# Mutating a minibinder against an HMA domain-containing protein from Polaribacter glomeratus

Target sequence: MNKKKKKMKTKNNEKKSLRKTISYLFFFIILIFSNCNKDDTQPNCGCDSETKAIINESTQLIGAITYKEQTQSNSYYTNRYWITITDSSCSNCAQHMIVCNEDLITNEILSILNSQTSLNVKFSGELKEVCEKRFDISNISYQLLTLTKIELQ

Starting binder: EEFGEEFFREFSPLGEEPSDEEIDRFMRRNYDRYIRLYGERGVDPEDVRQFLNVVYEHYAFGLPLEEVARKYSEVLKDPRARELFERFVRRLRQ

Co-folded model of the target and the binder:
């Protein structure tokens, strides 16, 4: 009885101390993971997500800007401006970029798009991952674009 | 029977304006299948692939018919792949 009570007291004290120590370590581990997760407040995809690539203002690319209207059957990033780059050396290559900050699109460009379905522009910006993925055909990409500069070619 | 009847018969139920999910499901199910089917009939598999990419870009991204025709007309080398494309263009103009 006394040997079992001493073993139980010692074992219980070690278990309580070990449980308190493990609890504090687990609590510290949770706090460490919470601090590591501060950067995860930024969404993994979308216009507010991490920049995946940069099109520099010094190198600017040329693409065709269009307005994608919503239809009864198609709602994939509709009612937004898209810029598409194709490559004449690759017939099935396309990079579709969906504009996040449409306020950067100038009134001059908007005026021309009232009378034309597409218009070549020079642009730069930050590329971000789309949230909704489409069927993956080779050499076709979809990205979100936060413009830094856009102008008539 | 006109060449490509399997594709056009099976695509027809999607109608003139398939939803994004409908076109994506159709392509996930059938993309590789048509490449094999028409490849086994002697059509260049890359040209069949490019035809299917044209169909997808038109319905999924709204690529205009005139741009579709211009972009791929020089790339499709196999006469039967060009026949698929010409039949597709005729369907869209109806």

Every structure and effect on binding below came from a prediction model, so each is a plausible estimate and none was measured.

## A60->D and Y72->H

The binder mutations A60->D (helix 3) and Y72->H (helix 4) were predicted to diminish binding. A60 had only grazed target R134, while Y72 had rested against target S91 and N92. The mutant could not be placed reliably, so neither the added charge nor the smaller ring could be singled out. The starting design remained the parent.

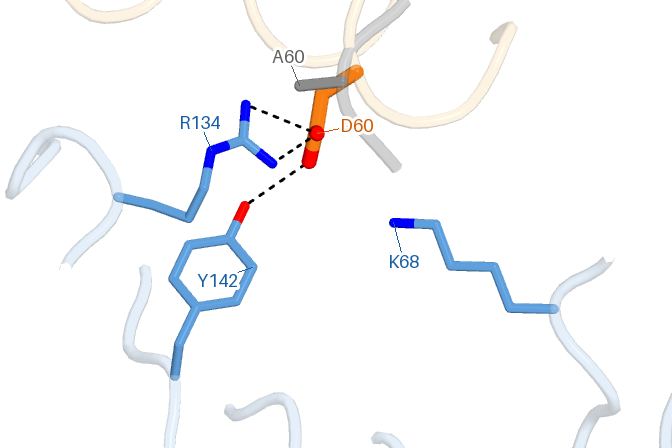
A60->D near target K68, R134 and Y142, with the old side chain gray, the new one orange and target residues blue. Throughout, dashed lines are the polar contacts of just the one model drawn; the text follows the consensus of the predictions, so the two can differ.

## E17->K, D24->L and R28->K

With E17->K in a loop and D24->L and R28->K in helix 2, the mutant ranked far lower and was dropped. E17 had hardly reached target S73, but D24 and R28 both lay against target F135, and D24 formed a salt bridge with target R134. No trustworthy complex emerged. Leucine cannot pair with arginine's charge, which may have contributed.

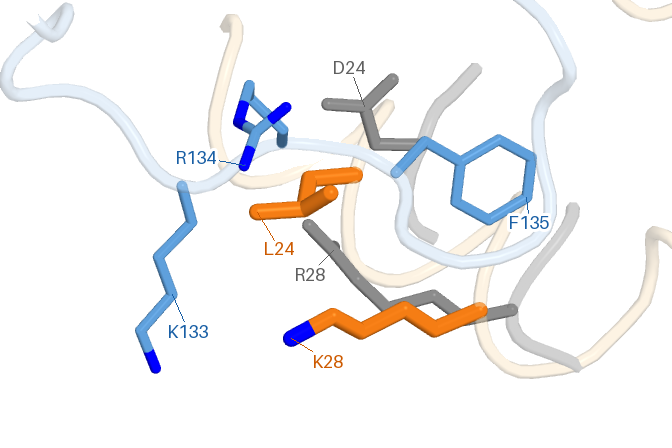
D24->L and R28->K beside target K133, R134 and F135.

## Y31->W and Y56->N

Combining Y31->W (helix 2) with Y56->N (helix 3) was predicted to be severely damaging. Both tyrosines had covered the hydrophobic target residues F135 and I137, and Y56 also hydrogen-bonded to the F135 backbone. The new pose was uncertain, but a small, polar asparagine would probably leave part of that patch bare. The parent was kept.

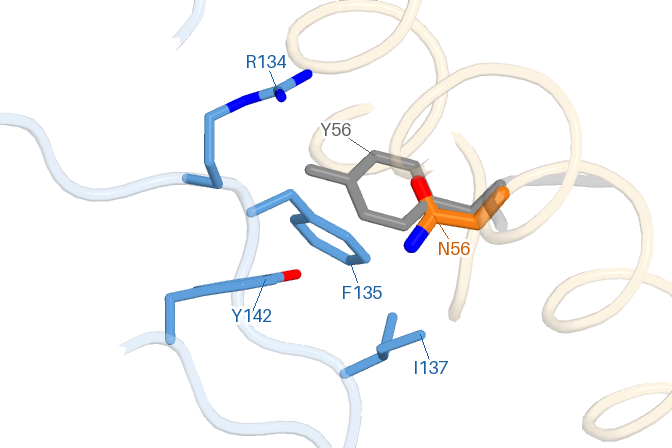
Y56->N laid onto the parent's pose, with target R134, F135, I137 and Y142.

## D20->E and Y56->F

The pair D20->E (helix 2) and Y56->F (helix 3) underperformed in silico and was discarded. D20 had hydrogen-bonded to the backbone of target S75 and Y76 and paired with target R134. Glutamate holds its charge farther out, and phenylalanine lacks the hydroxyl that Y56 offered the target F135 backbone. Either might have mattered, as the model settled on no pose.

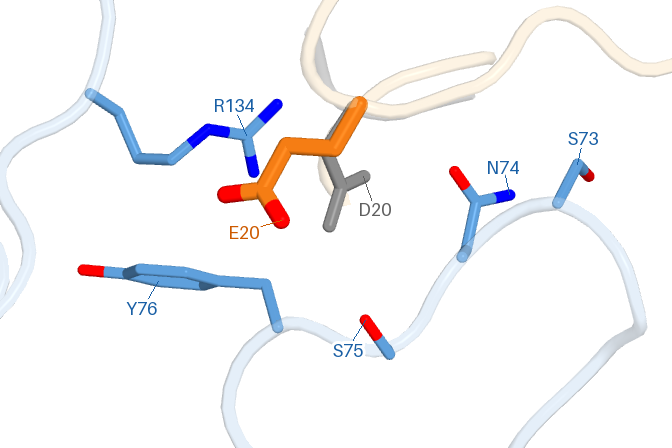
D20->E laid onto the parent's pose, with target S73, N74, S75, Y76 and R134.

## E17->R, Y31->W and Y72->A

The mutant carrying E17->R, Y31->W and Y72->A was a poorer predicted binder, leaving the parent unchanged. It reversed a peripheral charge, enlarged the ring facing target F135 and I137, and removed the ring facing target S91 and N92. With its placement unresolved, lost surface at position 72 and crowding at 31 were only candidate explanations.

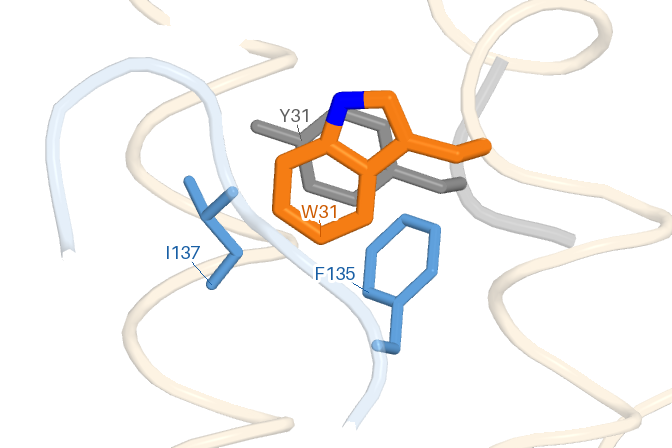
Y31->W beside target F135 and I137.

## Y31->H and Q50->L

Together, Y31->H (helix 2) and Q50->L (helix 3) were predicted to boost binding. Histidine preserved the ring contact with target F135 and I137. Whereas Q50 had merely brushed target S91, leucine settled against target N92, perhaps burying more surface. Elsewhere, binder S19 met target S73, binder F61 met target I140, and binder N53 gained a hydrogen bond to the target S138 backbone. This mutant became the parent.

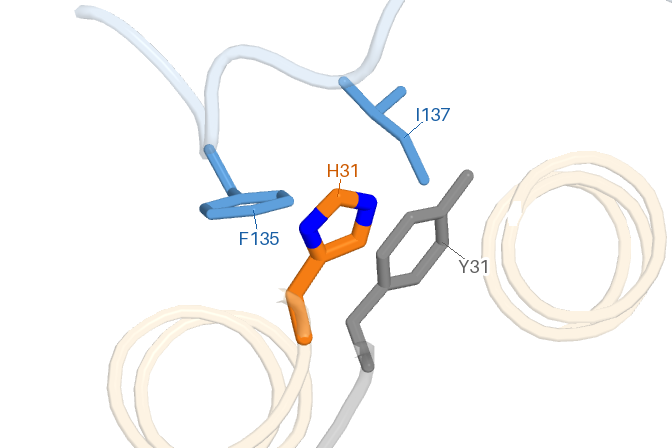
Y31->H beside target F135 and I137.

## D20->W and N53->V

Introducing D20->W (helix 2) and N53->V (helix 3) made a much poorer predicted binder, which was set aside. Tryptophan removed the aspartate's polar contacts with target S75, Y76 and R134 while adding considerable bulk. Valine could not reproduce the hydrogen bond from N53 to the target S138 backbone. The modelled complex was too uncertain to separate these effects.

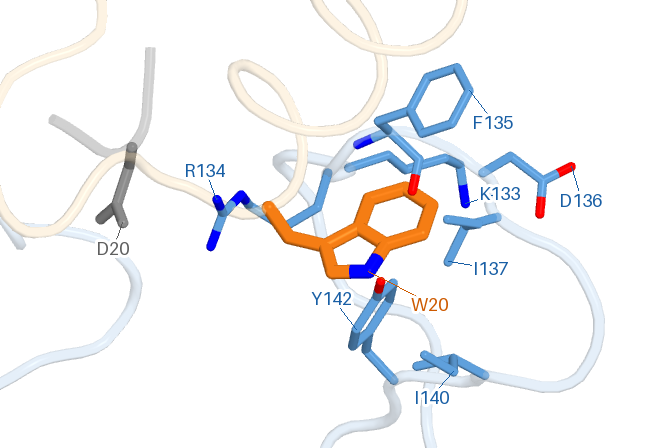
D20->W laid onto the parent's pose, with target K133, R134, F135, I137 and nearby residues.

## D20->L, H31->Y and L63->E

The mutations D20->L and H31->Y in helix 2, with L63->E in the loop after helix 3, outperformed the parent in silico. The binder shifted on the target. L20 gave up the aspartate's hydrogen bonds and salt bridge and nestled against target N74, S75 and Y76. The restored Y31 still covered target F135 and I137 and hydrogen-bonded to the target S138 backbone. Position 63, previously without a lasting contact, formed a salt bridge with target K68.

Binder D24 traded its salt bridge with target R134 for a hydrogen bond to target Y76, and binder A60 bonded backbone to backbone with Y76. The gain may have reflected this whole rearrangement, and all three mutations were carried forward.

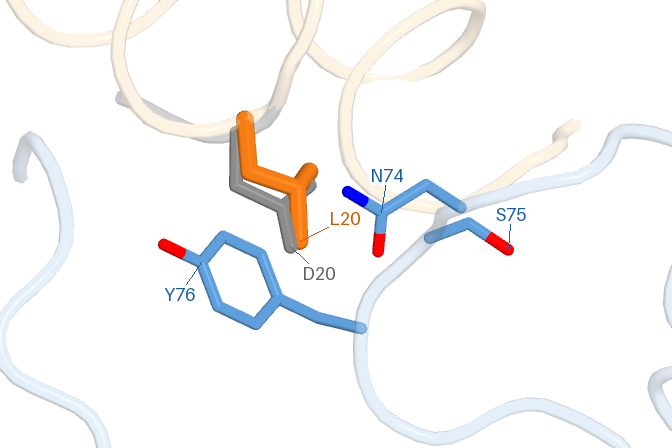
D20->L with target N74, S75 and Y76, the old binder laid onto the new pose.

## Y56->F and H58->T

Two helix 3 mutations, Y56->F and H58->T, were predicted to diminish binding sharply and were not kept. H58 had made only glancing contact with target Q72, whereas Y56 hydrogen-bonded to the target F135 backbone. No dependable pose resulted. Since Y56->F had now appeared in two lower-ranked mutants, suspicion fell on the missing hydroxyl.

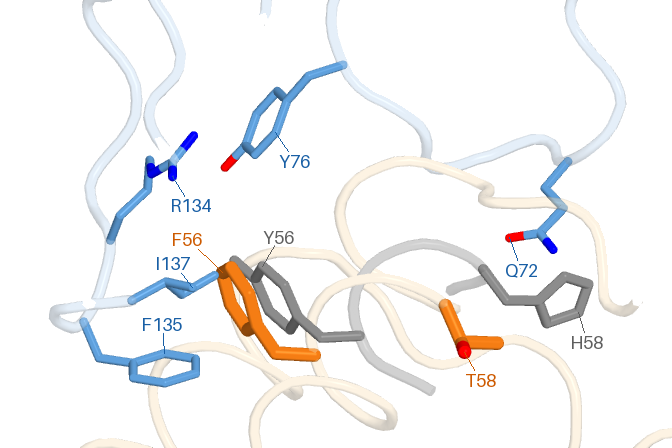
Y56->F and H58->T with target Q72, Y76, R134, F135 and I137.

## L20->D, M27->F and L50->R

With L20->D and M27->F in helix 2 and L50->R in helix 3, the design ranked far below the parent, which was retained. The pose moved, and binder D20 and D24 regained salt bridges with target R134. However, the hydrogen bonds from binder D24 and A60 to target Y76 disappeared, as did that from binder Y31 to target S138. F27 touched target F135 as methionine had, while R50 scarcely reached target N92. The recovered charge pairs apparently did not offset the losses.

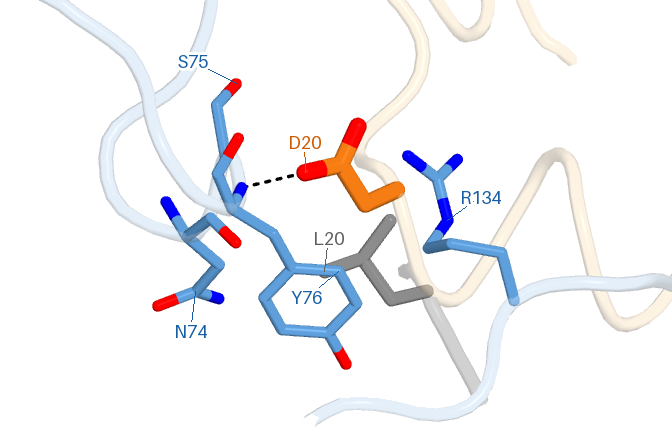
L20->D with target N74, S75, Y76 and R134.

## Y31->I and E67->D

Making Y31->I (helix 2) and E67->D (helix 4) was predicted to be highly damaging, so the parent stayed. E67 had been marginal, just skimming target T117. The likelier cause was isoleucine, which offers no ring to target F135 and no hydroxyl to target S138, although no credible pose was available to check this.

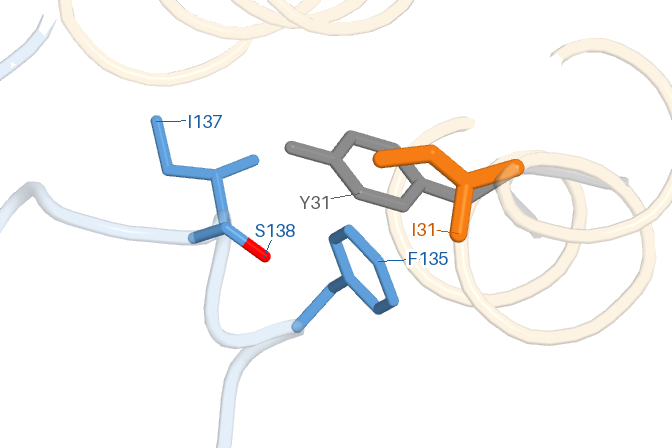
Y31->I laid onto the parent's pose, with target F135, I137 and S138.

## L20->F, D24->E and V75->M

The mutant with L20->F and D24->E in helix 2 and V75->M in helix 4 underperformed badly in silico and was rejected. V75 had made little contact with target S91, but L20 and D24 both engaged target Y76, and D24 also bonded to the target F135 backbone. Larger side chains may have disturbed this fit, though the new arrangement could not be determined.

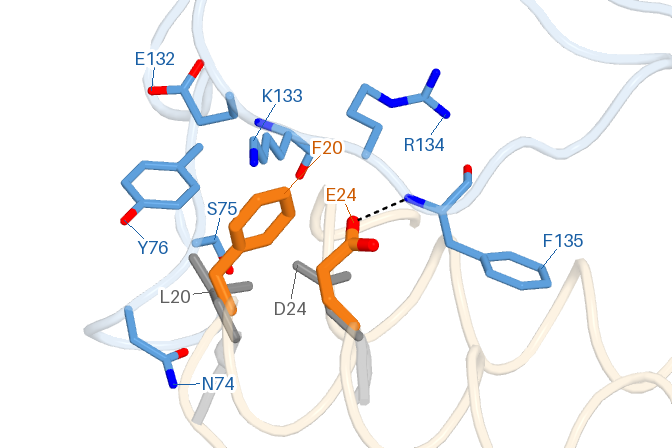
D24->E and L20->F with target N74, S75, Y76, R134, F135 and nearby residues.

## F61->Y, E63->M and K71->Y

Changing F61->Y (helix 3), E63->M (loop) and K71->Y (helix 4) gave a far poorer predicted binder. F61 had sat among target Y76, Y77, W82, R134 and Y142. Tyrosine gained a hydrogen bond to R134 but lost Y77. Methionine abolished the salt bridge with target K68, and neighboring binder G62 lost its backbone bond to target T71. New hydrogen bonds from binder Y71 to target N92 and binder E57 to target Y142 seemingly could not compensate, and the parent stood.

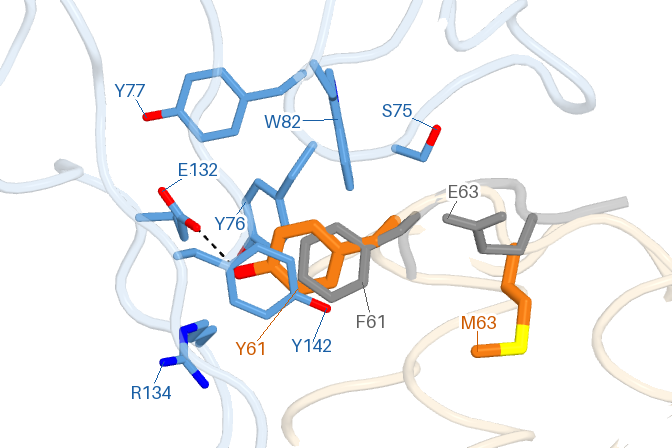
F61->Y and E63->M with target Y76, Y77, W82, R134, Y142 and nearby residues.

## D24->M and Y56->D

Pairing D24->M (helix 2) with Y56->D (helix 3) ranked much lower and was abandoned. Both original side chains had hydrogen-bonded to the target F135 backbone. Methionine is ill suited to that role, and aspartate would bring a charge near hydrophobic target F135 and I137. These remained inferences, since the mutant had no well-defined pose.

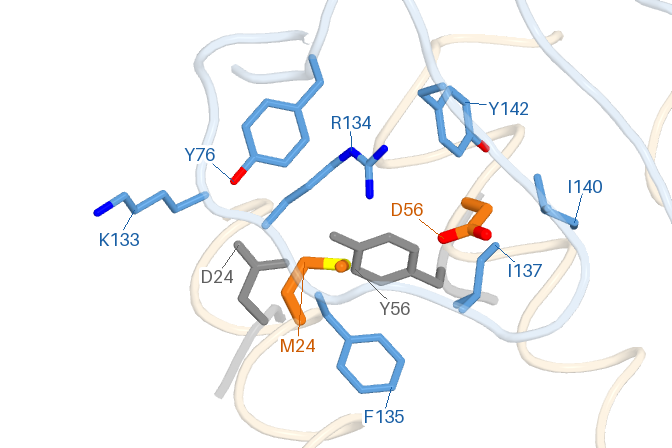
Y56->D and D24->M laid onto the parent's pose, with target Y76, R134, F135, I137 and nearby residues.

## R28->I, L50->K and F61->V

The combination of R28->I in helix 2 with L50->K and F61->V in helix 3 was predicted to diminish binding and was not adopted. I28 still touched target F135 but lost arginine's hydrogen bond to the target K133 backbone. K50 kept contact with target N92 and added a bond to target S91. V61 reached target W82 and Y142 but no longer Y76, Y77 or R134, suggesting that it underfilled this aromatic pocket.

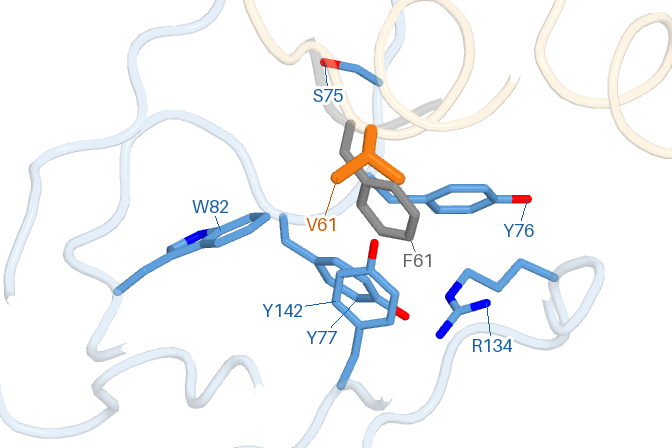
F61->V with target S75, Y76, Y77, W82, R134 and Y142.

## N53->V, A60->M and V75->F

With N53->V and A60->M in helix 3 and V75->F in helix 4, predicted binding fell steeply, and the parent was kept. N53 had hydrogen-bonded to target N92 and the target S138 backbone, which valine's side chain cannot do. A60 lay close against target Y76, where methionine might not fit. No pose was convincing, leaving the effect of F75 near target S91 unknown.

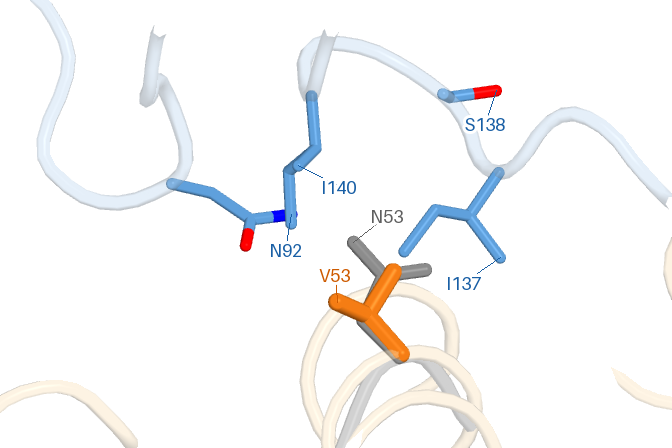
N53->V laid onto the parent's pose, with target N92, I137, S138 and I140.

## D47->V, N53->D and V75->F

The mutations D47->V and N53->D in helix 3, with V75->F in helix 4, were predicted to be advantageous and were all retained. D53 kept the hydrogen bond to target N92 and the contact with target I137, but not the bond to S138. F75 lay against target S91 and N92, where valine had hardly reached. Binder E46 gained a hydrogen bond to S91, as did binder R49 and Y72 to N92, while binder Y31 lost target I137 and S138.

A closer hold on the S91 and N92 loop probably outweighed the losses, which suggested that F75 had not been the problem in the preceding mutant. Position 47 had no persistent target contact before or after, so the contacts did not explain its role.

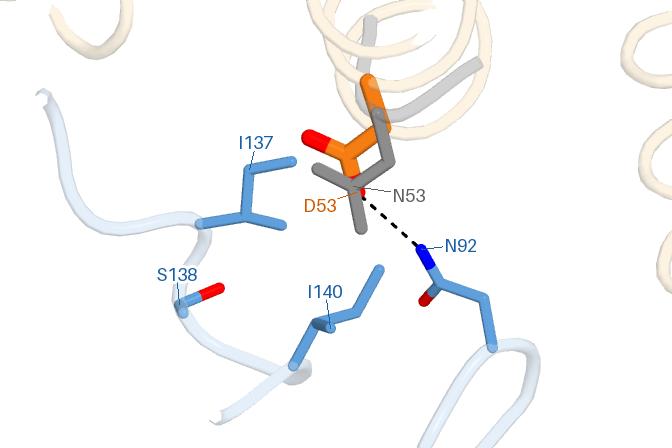
N53->D with target N92, I137, S138 and I140.

## The final design

This last mutant was the best overall, ranking far above the start with a confidently predicted interface. It carried D20->L, D47->V, Q50->L, N53->D, L63->E and V75->F.

Final binder: EEFGEEFFREFSPLGEEPSLEEIDRFMRRNYDRYIRLYGERGVDPEVVRLFLDVVYEHYAFGEPLEEVARKYSEFLKDPRARELFERFVRRLRQ

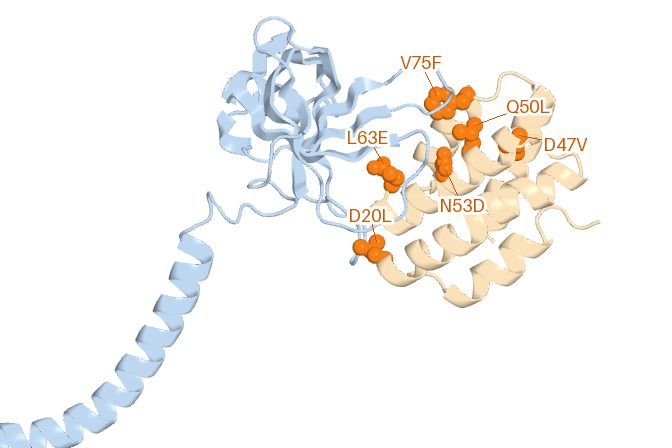
The final complex, with the target pale blue, the binder pale orange and side chains that differ from the start as orange spheres.

## What this target wants from a binder

Because mutations always came in groups, these preferences are inferred. Around target F135 and I137, the predictions favored binder Y56 with its hydroxyl, M27, and a tyrosine or histidine ring at 31. Binder D24 and R28 supplied hydrogen bonds to the nearby target backbone. Every mutant replacing D24 or Y56 ranked lower.

Around target Y76, the predictions favored leucine at binder position 20, a small alanine at 60, and phenylalanine at 61 to fill the pocket shared with target Y77, W82 and Y142. Glutamate at 63 complemented target K68. At target S91 and N92, they favored binder L50, Y72 and F75 for close contact, with E46, R49 and D53 for hydrogen bonds.

The predictions argued against large aromatics at binder position 20, tryptophan or isoleucine at 31, positive charge at 50, valine at 53, and shrinking the rings at 61 or 72. They also disfavored regaining salt bridges to target R134 at the expense of hydrogen bonds to target Y76.